# Nanobody mutations against hamster protein S100

Target, protein S100 from Mesocricetus auratus: METPLEKALTTMVTTFHKYSGREGSKLTLSRKELKELIKAELSLAEKMKDSSIDNLMKSLDKNSDQEIDFKEYSVFLTTLCMAYNDFFLEDNK

Starting nanobody (VHH): EVQLVESGGGLVQAGGSLRLSCAASGFTSDIILMTWYRQAPGKEREWVAAILFDGLTRYADSVKGRFTISRDNSKNTVYLQMNSLKPEDTAVYYCNVKEMHIGGPPPEYWGQGTQVTVSS

Folding the sequences together gives this model.
């Protein structure tokens, strides 16, 4: 039986492949595929401008090939997880 | 340049209502967490309410049921609807914003605050 944490990991992986398999290399997300993933799977504003997607791509794409591999996608998701963590902690700033 | 502009503060009688706004501008990335804090004279700053990028909200126990945090379709403006105000709510209210930063700690920004005074 898959634990909730294992299901979360499986979901992250299957979500990547759902979009990376649409065009070009099945091992990476293109700019178009990344935008589709964000729009469909995340509550990030649908109002992300093309320039915002370009900036996100630039931040994620460490080897400058204009594609996002699974490692880079994982860093993006981890960044979002840190936001959830901040949200749930009592704030003693 | 990043700017946070709070507005909507003022003087109100106990039992009254106010709506605070925090308009955020100058960000190059999405805003992921917006938080209201308050600080009364002689006291430490107190967390009041927060709203996450996906719309989840949390409230301090002292304001739960009376205050509502929300944001408009633009995720760059956050509101705090304050109902059933008490003299204990008198404070300077500060807006805090965390911006997305891939692979690192989110940059954090503070507004200059707006005064809320609740008279008995």

The site was largely helical and hydrophobic. The binder's CDR2 lay against target A83, Y84 and F87, while CDR3 reached target L56, L60 and F76 and formed a salt bridge with target D86.

All structures and binding effects here were computed from models, not measured. Numbering is sequential along each chain and follows no antibody scheme.

## Round 1: D54S

Binder D54 in CDR2 hydrogen-bonded to target Y84 and rested against it. Taken on its own, D54S appeared binding-neutral in the prediction and was not kept. Serine retained the hydrogen bond and binder L56 took up contact with the tyrosine, suggesting that the negative charge was dispensable.

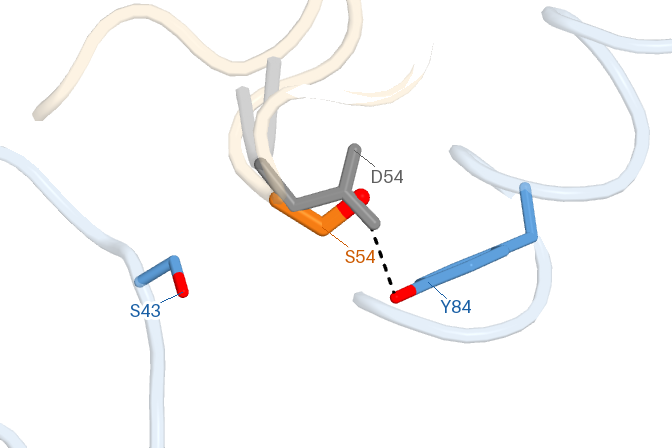
D54S beside target S43 and Y84, with the old side chain gray, the new one orange and target residues blue. In every panel, a dashed line is a polar contact in that particular model; some don't hold up in repeat predictions, and the text doesn't count them.

## Round 2: D30L, T57W, M100W, I102W

Binder D30 touched target M48, and binder T57 grazed target F87. In CDR3, M100 met target L44 and F76, while I102 met target L56, S59, L60, F76 and T79. The mutant was expected to bind less avidly than the best design so far and was dropped. It could not be placed reliably on the target, perhaps because three tryptophans added too much bulk.

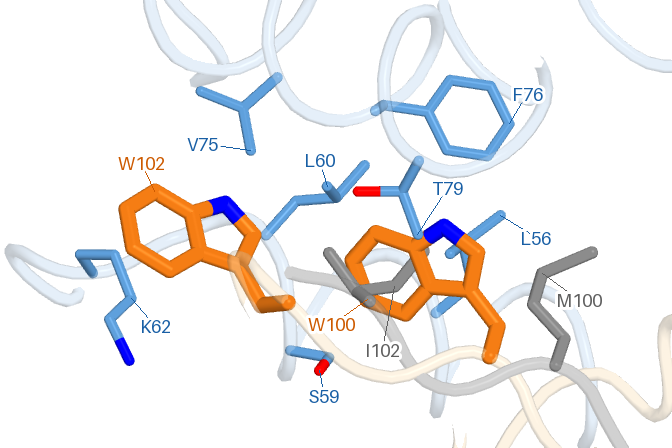
I102W and M100W with target L56, L60, F76 and T79.

## Round 3: T28S, L52A, F53V, M100K

Binder T28 skimmed target N55. Binder L52 and F53 together covered target L44, L80, A83, Y84 and F87, and binder M100 met target L44 and F76. With these mutations introduced, predicted affinity fell sharply, and they were discarded. No dependable pose emerged. Shrinking two hydrophobic side chains and adding a charge plausibly weakened the nonpolar core of the interface.

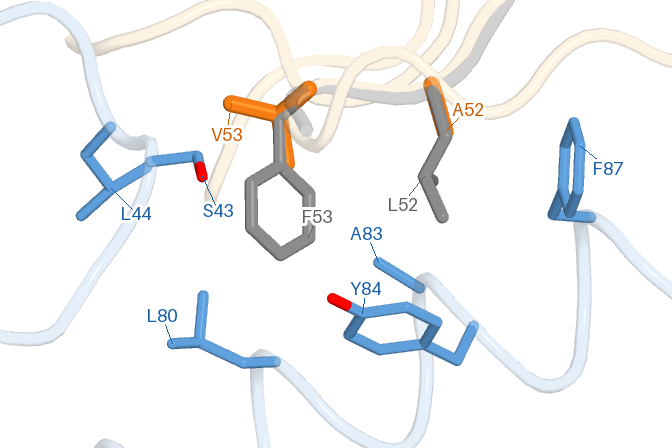
F53V and L52A, overlaid on the earlier pose, with target L44, L80, Y84 and F87.

## Round 4: D30P, I32L

In CDR1, D30 lay against target M48 and I32 against target A83. Compared with the best design so far, the double mutant showed a gain in predicted affinity and replaced it. Proline only brushed target M48, and leucine kept the A83 contact, so the contacts did not explain the gain. Proline may have stiffened the loop, but neither mutation was tested alone.

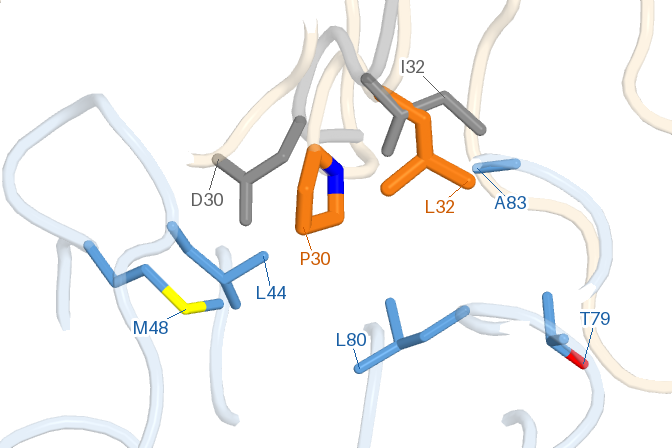
D30P and I32L with target L44, M48, L80 and A83.

## Round 5: H101K

Binder H101 in CDR3 had only marginal contact with target T79. By itself, H101K appeared neutral for modelled binding and was not adopted. Lysine stayed equally peripheral, which probably explained the tolerance. The backbone hydrogen bond from binder G103 to target T79 disappeared without evident cost.

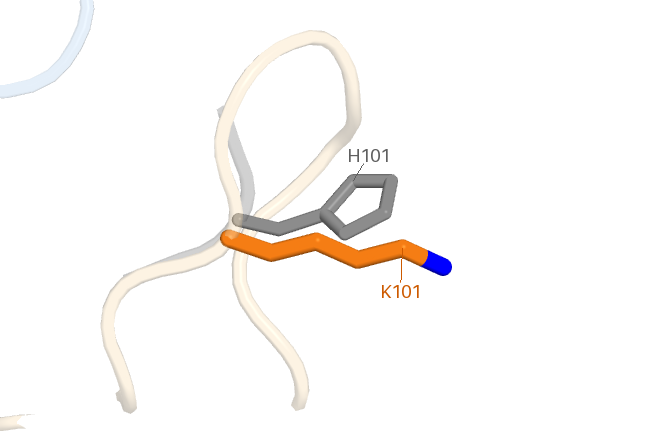
H101K, with no target residue near enough to draw.

## Round 6: S29L

Binder S29 in CDR1 had no consistent partner on the target. The binder with S29L was predicted to bind more avidly and became the best design so far. Leucine settled against target N55 and L56, although binder G103 lost its hydrogen bond to target T79. The gain likely came from burying nonpolar surface at a previously idle position.

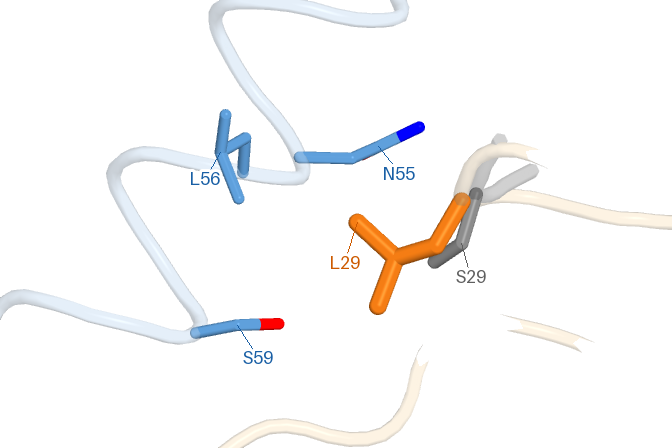
S29L with target N55, L56 and S59.

## Round 7: D54Y, I102F

Binder D54 hydrogen-bonded to target Y84, and binder I102 occupied the patch around target L56, L60 and F76. With both mutations introduced, computed affinity fell, and neither was kept. Phenylalanine reached the same residues as isoleucine, but tyrosine lost the hydrogen bond, and binder F53 lost contact with target Y84. Since serine had been tolerated, position 54 may prefer a small hydrogen-bonding residue, though a cost from I102F remained possible.

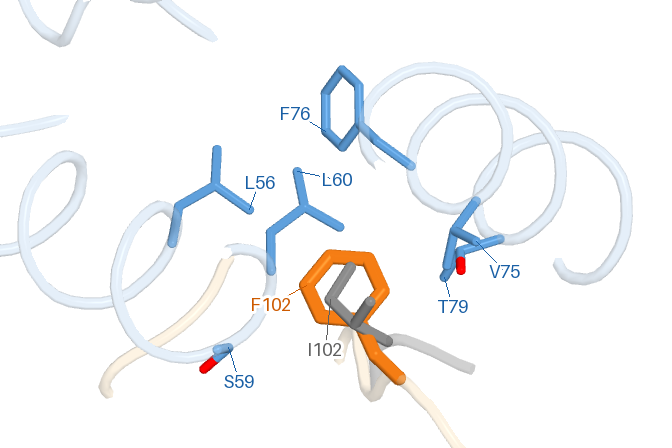
I102F with target L56, S59, L60, F76 and T79.

## Round 8: L29S, P30E, H101R, G104L

Binder L29 contacted target N55 and L56, and binder P30 now leaned on target L44. In CDR3, H101 grazed target T79 and G104 had no stable contact. Relative to the best design so far, this variant showed a large loss of predicted affinity and was rejected. Glutamate hydrogen-bonded to target S52 and the new leucine reached target T78 and M82, but binder positions 29 and 102 both let go of target L56. Undoing S29L probably contributed.

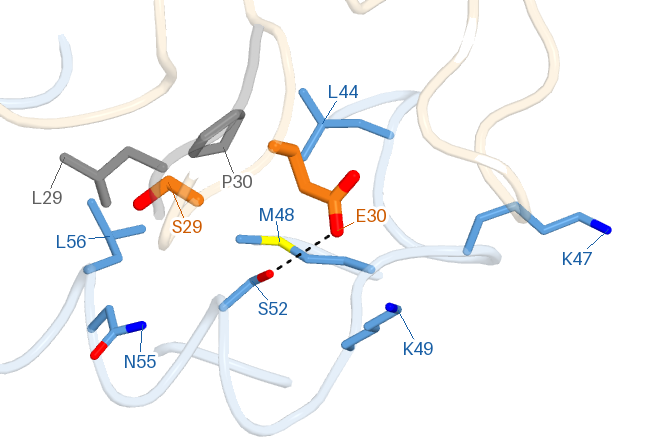
P30E and L29S with target L44, M48, S52, N55 and L56.

## Round 9: L52M

Binder L52 in CDR2 sat against target A83, Y84 and F87. Alone, L52M appeared to leave predicted binding about the same and was set aside. Methionine covered the same residues, although binder F53 lost contact with target A83. Either medium-sized hydrophobic side chain seemed to suit this aromatic surface.

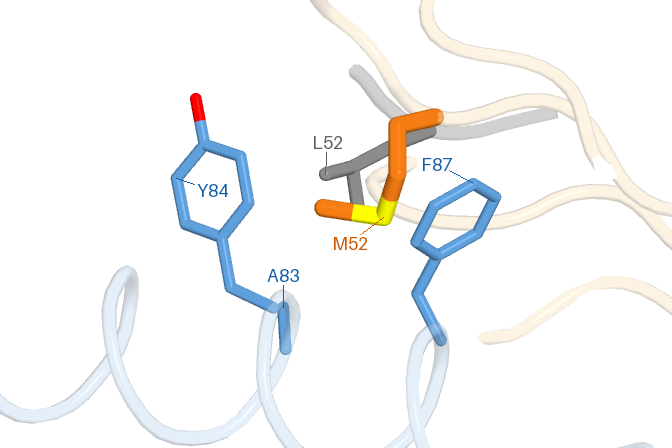
L52M with target A83, Y84 and F87.

## Round 10: T57I

Binder T57 in CDR2 only skimmed target F87. The T57I binder was expected to bind about as avidly as the best design so far, which stayed in place. Binder L56 gained contact with target Y84, but isoleucine itself remained at the fringe, probably burying too little to matter.

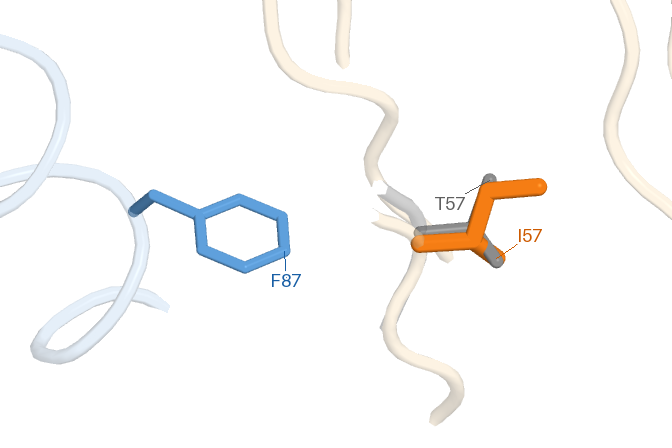
T57I beside target F87.

## Round 11: P30Q, A50L, K98Y, M100L

Binder P30, A50 and M100 touched target L44, F87 and F76, respectively, and binder K98 formed a salt bridge with target D86. With these mutations in place, modelled affinity fell steeply, and the set was dropped. Tyrosine lay against target A83 and D86 but could not pair charges. Both leucines made contacts, while glutamine made only faint ones and binder F53 lost target L80 and A83. The missing salt bridge and reduced CDR2 packing were plausible causes.

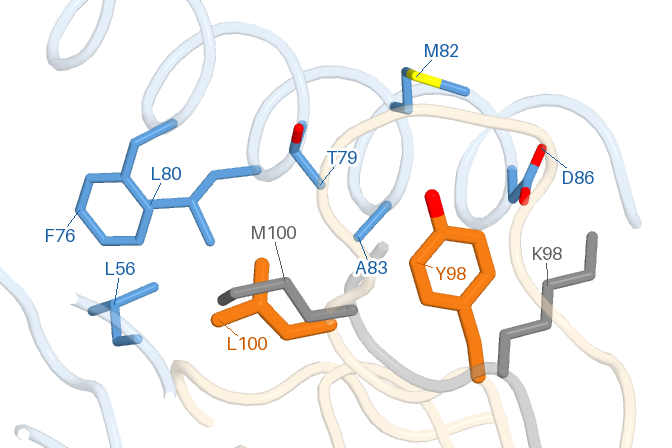
M100L and K98Y with target F76, T79, A83 and D86.

## Round 12: L33A, L52V, T57Y, R58I

Binder L33, L52 and R58 all pressed on target F87, with binder T57 at its edge. The arginine also hydrogen-bonded to its backbone and touched target F88. Against the best design so far, the mutant showed a large loss of computed affinity and was discarded. Its pose was uncertain, but changing so many neighbors of target F87 at once may have dismantled the packing around that ring.

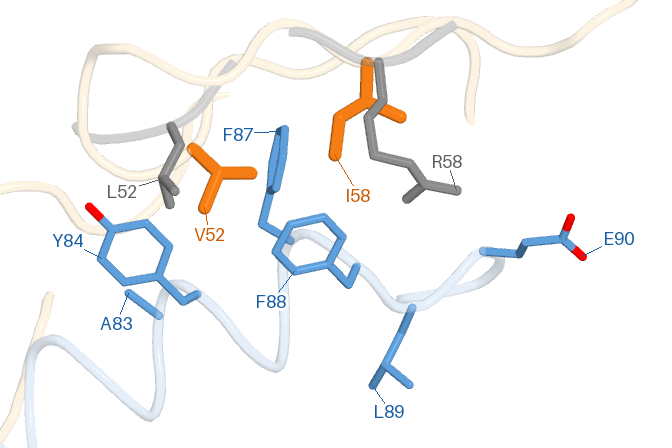
R58I and L52V, overlaid on the earlier pose, with target Y84, F87 and F88.

## Round 13: L29D, T57I, H101F, G104Y

Binder L29 rested on target N55 and L56, whereas binder T57, H101 and G104 made little or no contact. Taken together, the mutations appeared to disfavor predicted binding and were not kept. Tyrosine reached target M82, but aspartate gave up the leucine's packing, and binder M100 lost target F76. As in round 8, a polar residue at position 29 was a likely liability.

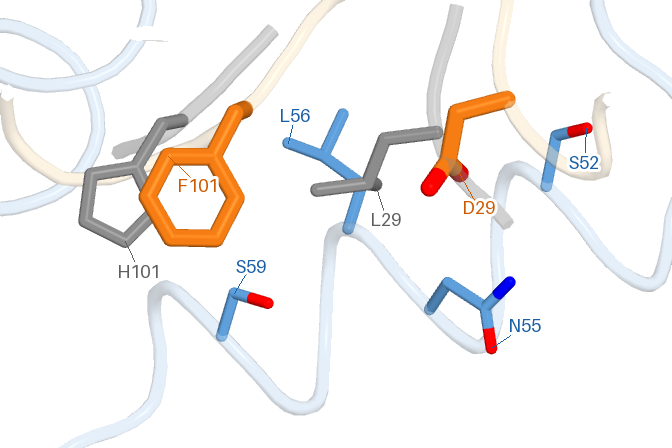
L29D and H101F with target S52, N55, L56 and S59.

## Round 14: P30F

Binder P30 lay against target L44. With P30F, the binder was predicted to bind about as avidly as the best design so far, so proline stayed. Phenylalanine spread across target L44, M48 and S52. The wider contact brought no clear benefit, possibly because it was offset by losing proline's rigidity.

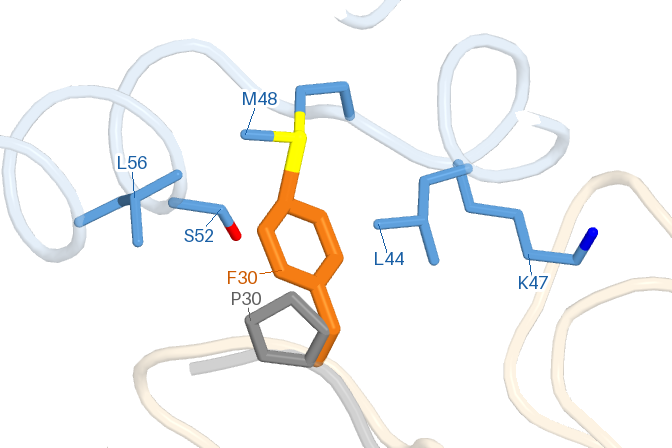
P30F with target L44, M48 and S52.

## Round 15: L33S, L52M, G104Y, P107E

Binder L33 touched target D86 and F87, and binder L52 touched target A83, Y84 and F87. Binder G104 and P107 had no lasting contacts. With all four mutations introduced, predicted affinity rose, and they were carried forward.

Methionine preserved the leucine's contacts, while the other new residues made little or none. Elsewhere, binder T35 and Y37 engaged target E90, the threonine through a hydrogen bond. The smaller serine may have let them approach, but only L52M had been tested alone, with a neutral result, so no single mutation could be credited.

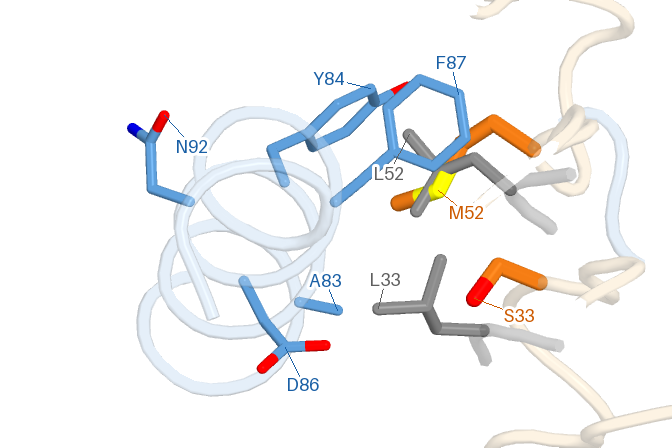
L52M and L33S with target A83, Y84, D86 and F87.

## Round 16: I31T, Y104W

Binder I31 had no regular target contact, and binder Y104 brushed target T79 and M82. Compared with the best design so far, the double mutant showed a loss of modelled affinity and was dropped. Tryptophan lay across target M82, A83 and D86, but binder L32, Y37 and P106 lost their packing against target L80, E90 and A83, respectively. The larger ring may have displaced useful contacts, though I31T could also have mattered.

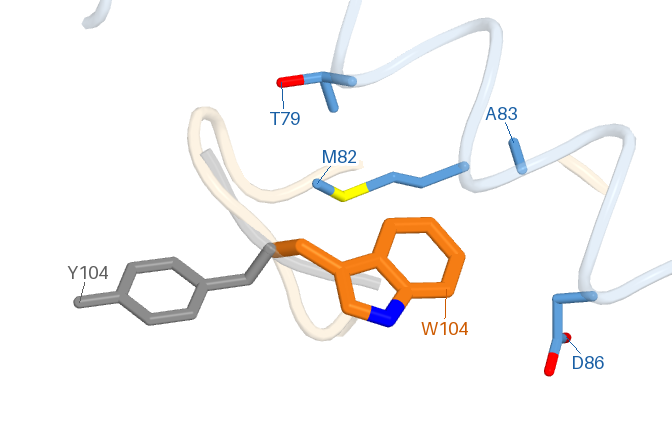
Y104W with target T79, M82, A83 and D86.

## Round 17: I102E, P105V

Binder I102 nestled against target L56, S59 and L60, and binder P105 grazed target M82. As a pair, the mutations appeared to disfavor binding strongly in the prediction and were rejected. Glutamate formed a salt bridge with target K62 but left both leucines, and valine found no stable partner. The charge pair probably could not repay the lost hydrophobic burial.

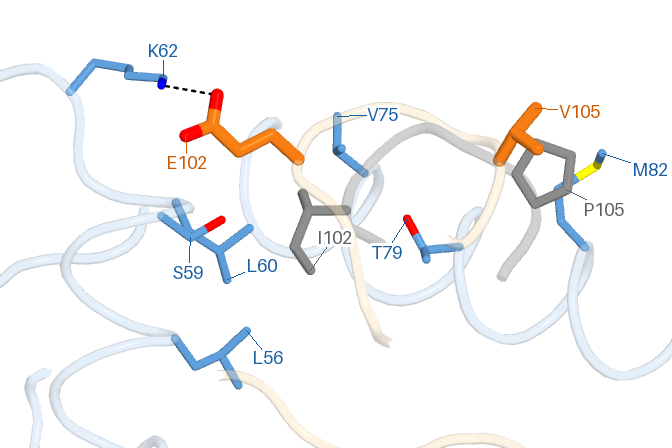
I102E and P105V with target L56, L60, K62 and M82.

## The overall best design

The round 15 design was the best overall: EVQLVESGGGLVQAGGSLRLSCAASGFTLPILSMTWYRQAPGKEREWVAAIMFDGLTRYADSVKGRFTISRDNSKNTVYLQMNSLKPEDTAVYYCNVKEMHIGYPPEEYWGQGTQVTVSS

It carried S29L, D30P, I32L, L33S, L52M, G104Y and P107E. Its interface was modelled with confidence, and its predicted binding was far better than that of the starting nanobody.

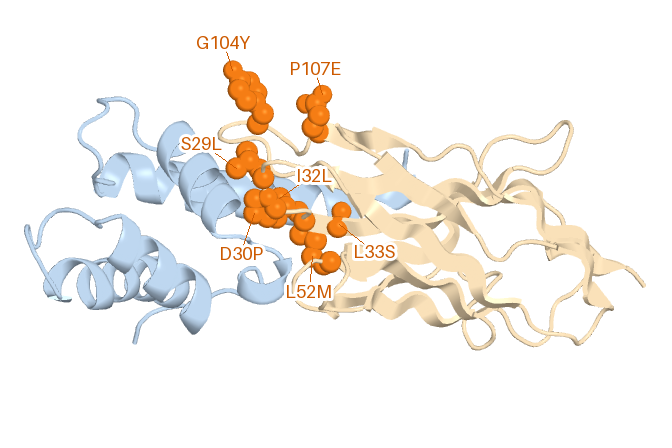
The final complex, with the target pale blue, the binder pale orange and side chains that differ from the start as orange spheres.

## What the target wanted from a binder

The predictions favored hydrophobic side chains along the target's helices. The clearest case was binder L29 against target N55 and L56. Combined mutations also pointed to nonpolar residues at binder 100 and 102, facing target F76, L56 and L60, and to a large hydrophobic residue such as F53 beside target L80 and Y84. Leucine and methionine served about equally at binder 52.

Around this core, the favored designs kept a small hydrogen-bonding residue at binder 54 for target Y84, arginine at binder 58 for the target F87 backbone, and lysine at binder 98 for target D86. In the best design, binder T35, Y37 and K98 also made polar contacts with target E90. Binder positions 30, 57 and 101 each tolerated the one mutation tried there alone.

The predictions disfavored sets that put polar or charged residues at binder 29, 100 or 102, shrank the CDR2 core, removed R58 or K98, or introduced tryptophan into CDR3, although these effects were not isolated. New contacts, even a salt bridge, often failed to help when existing hydrophobic packing was lost.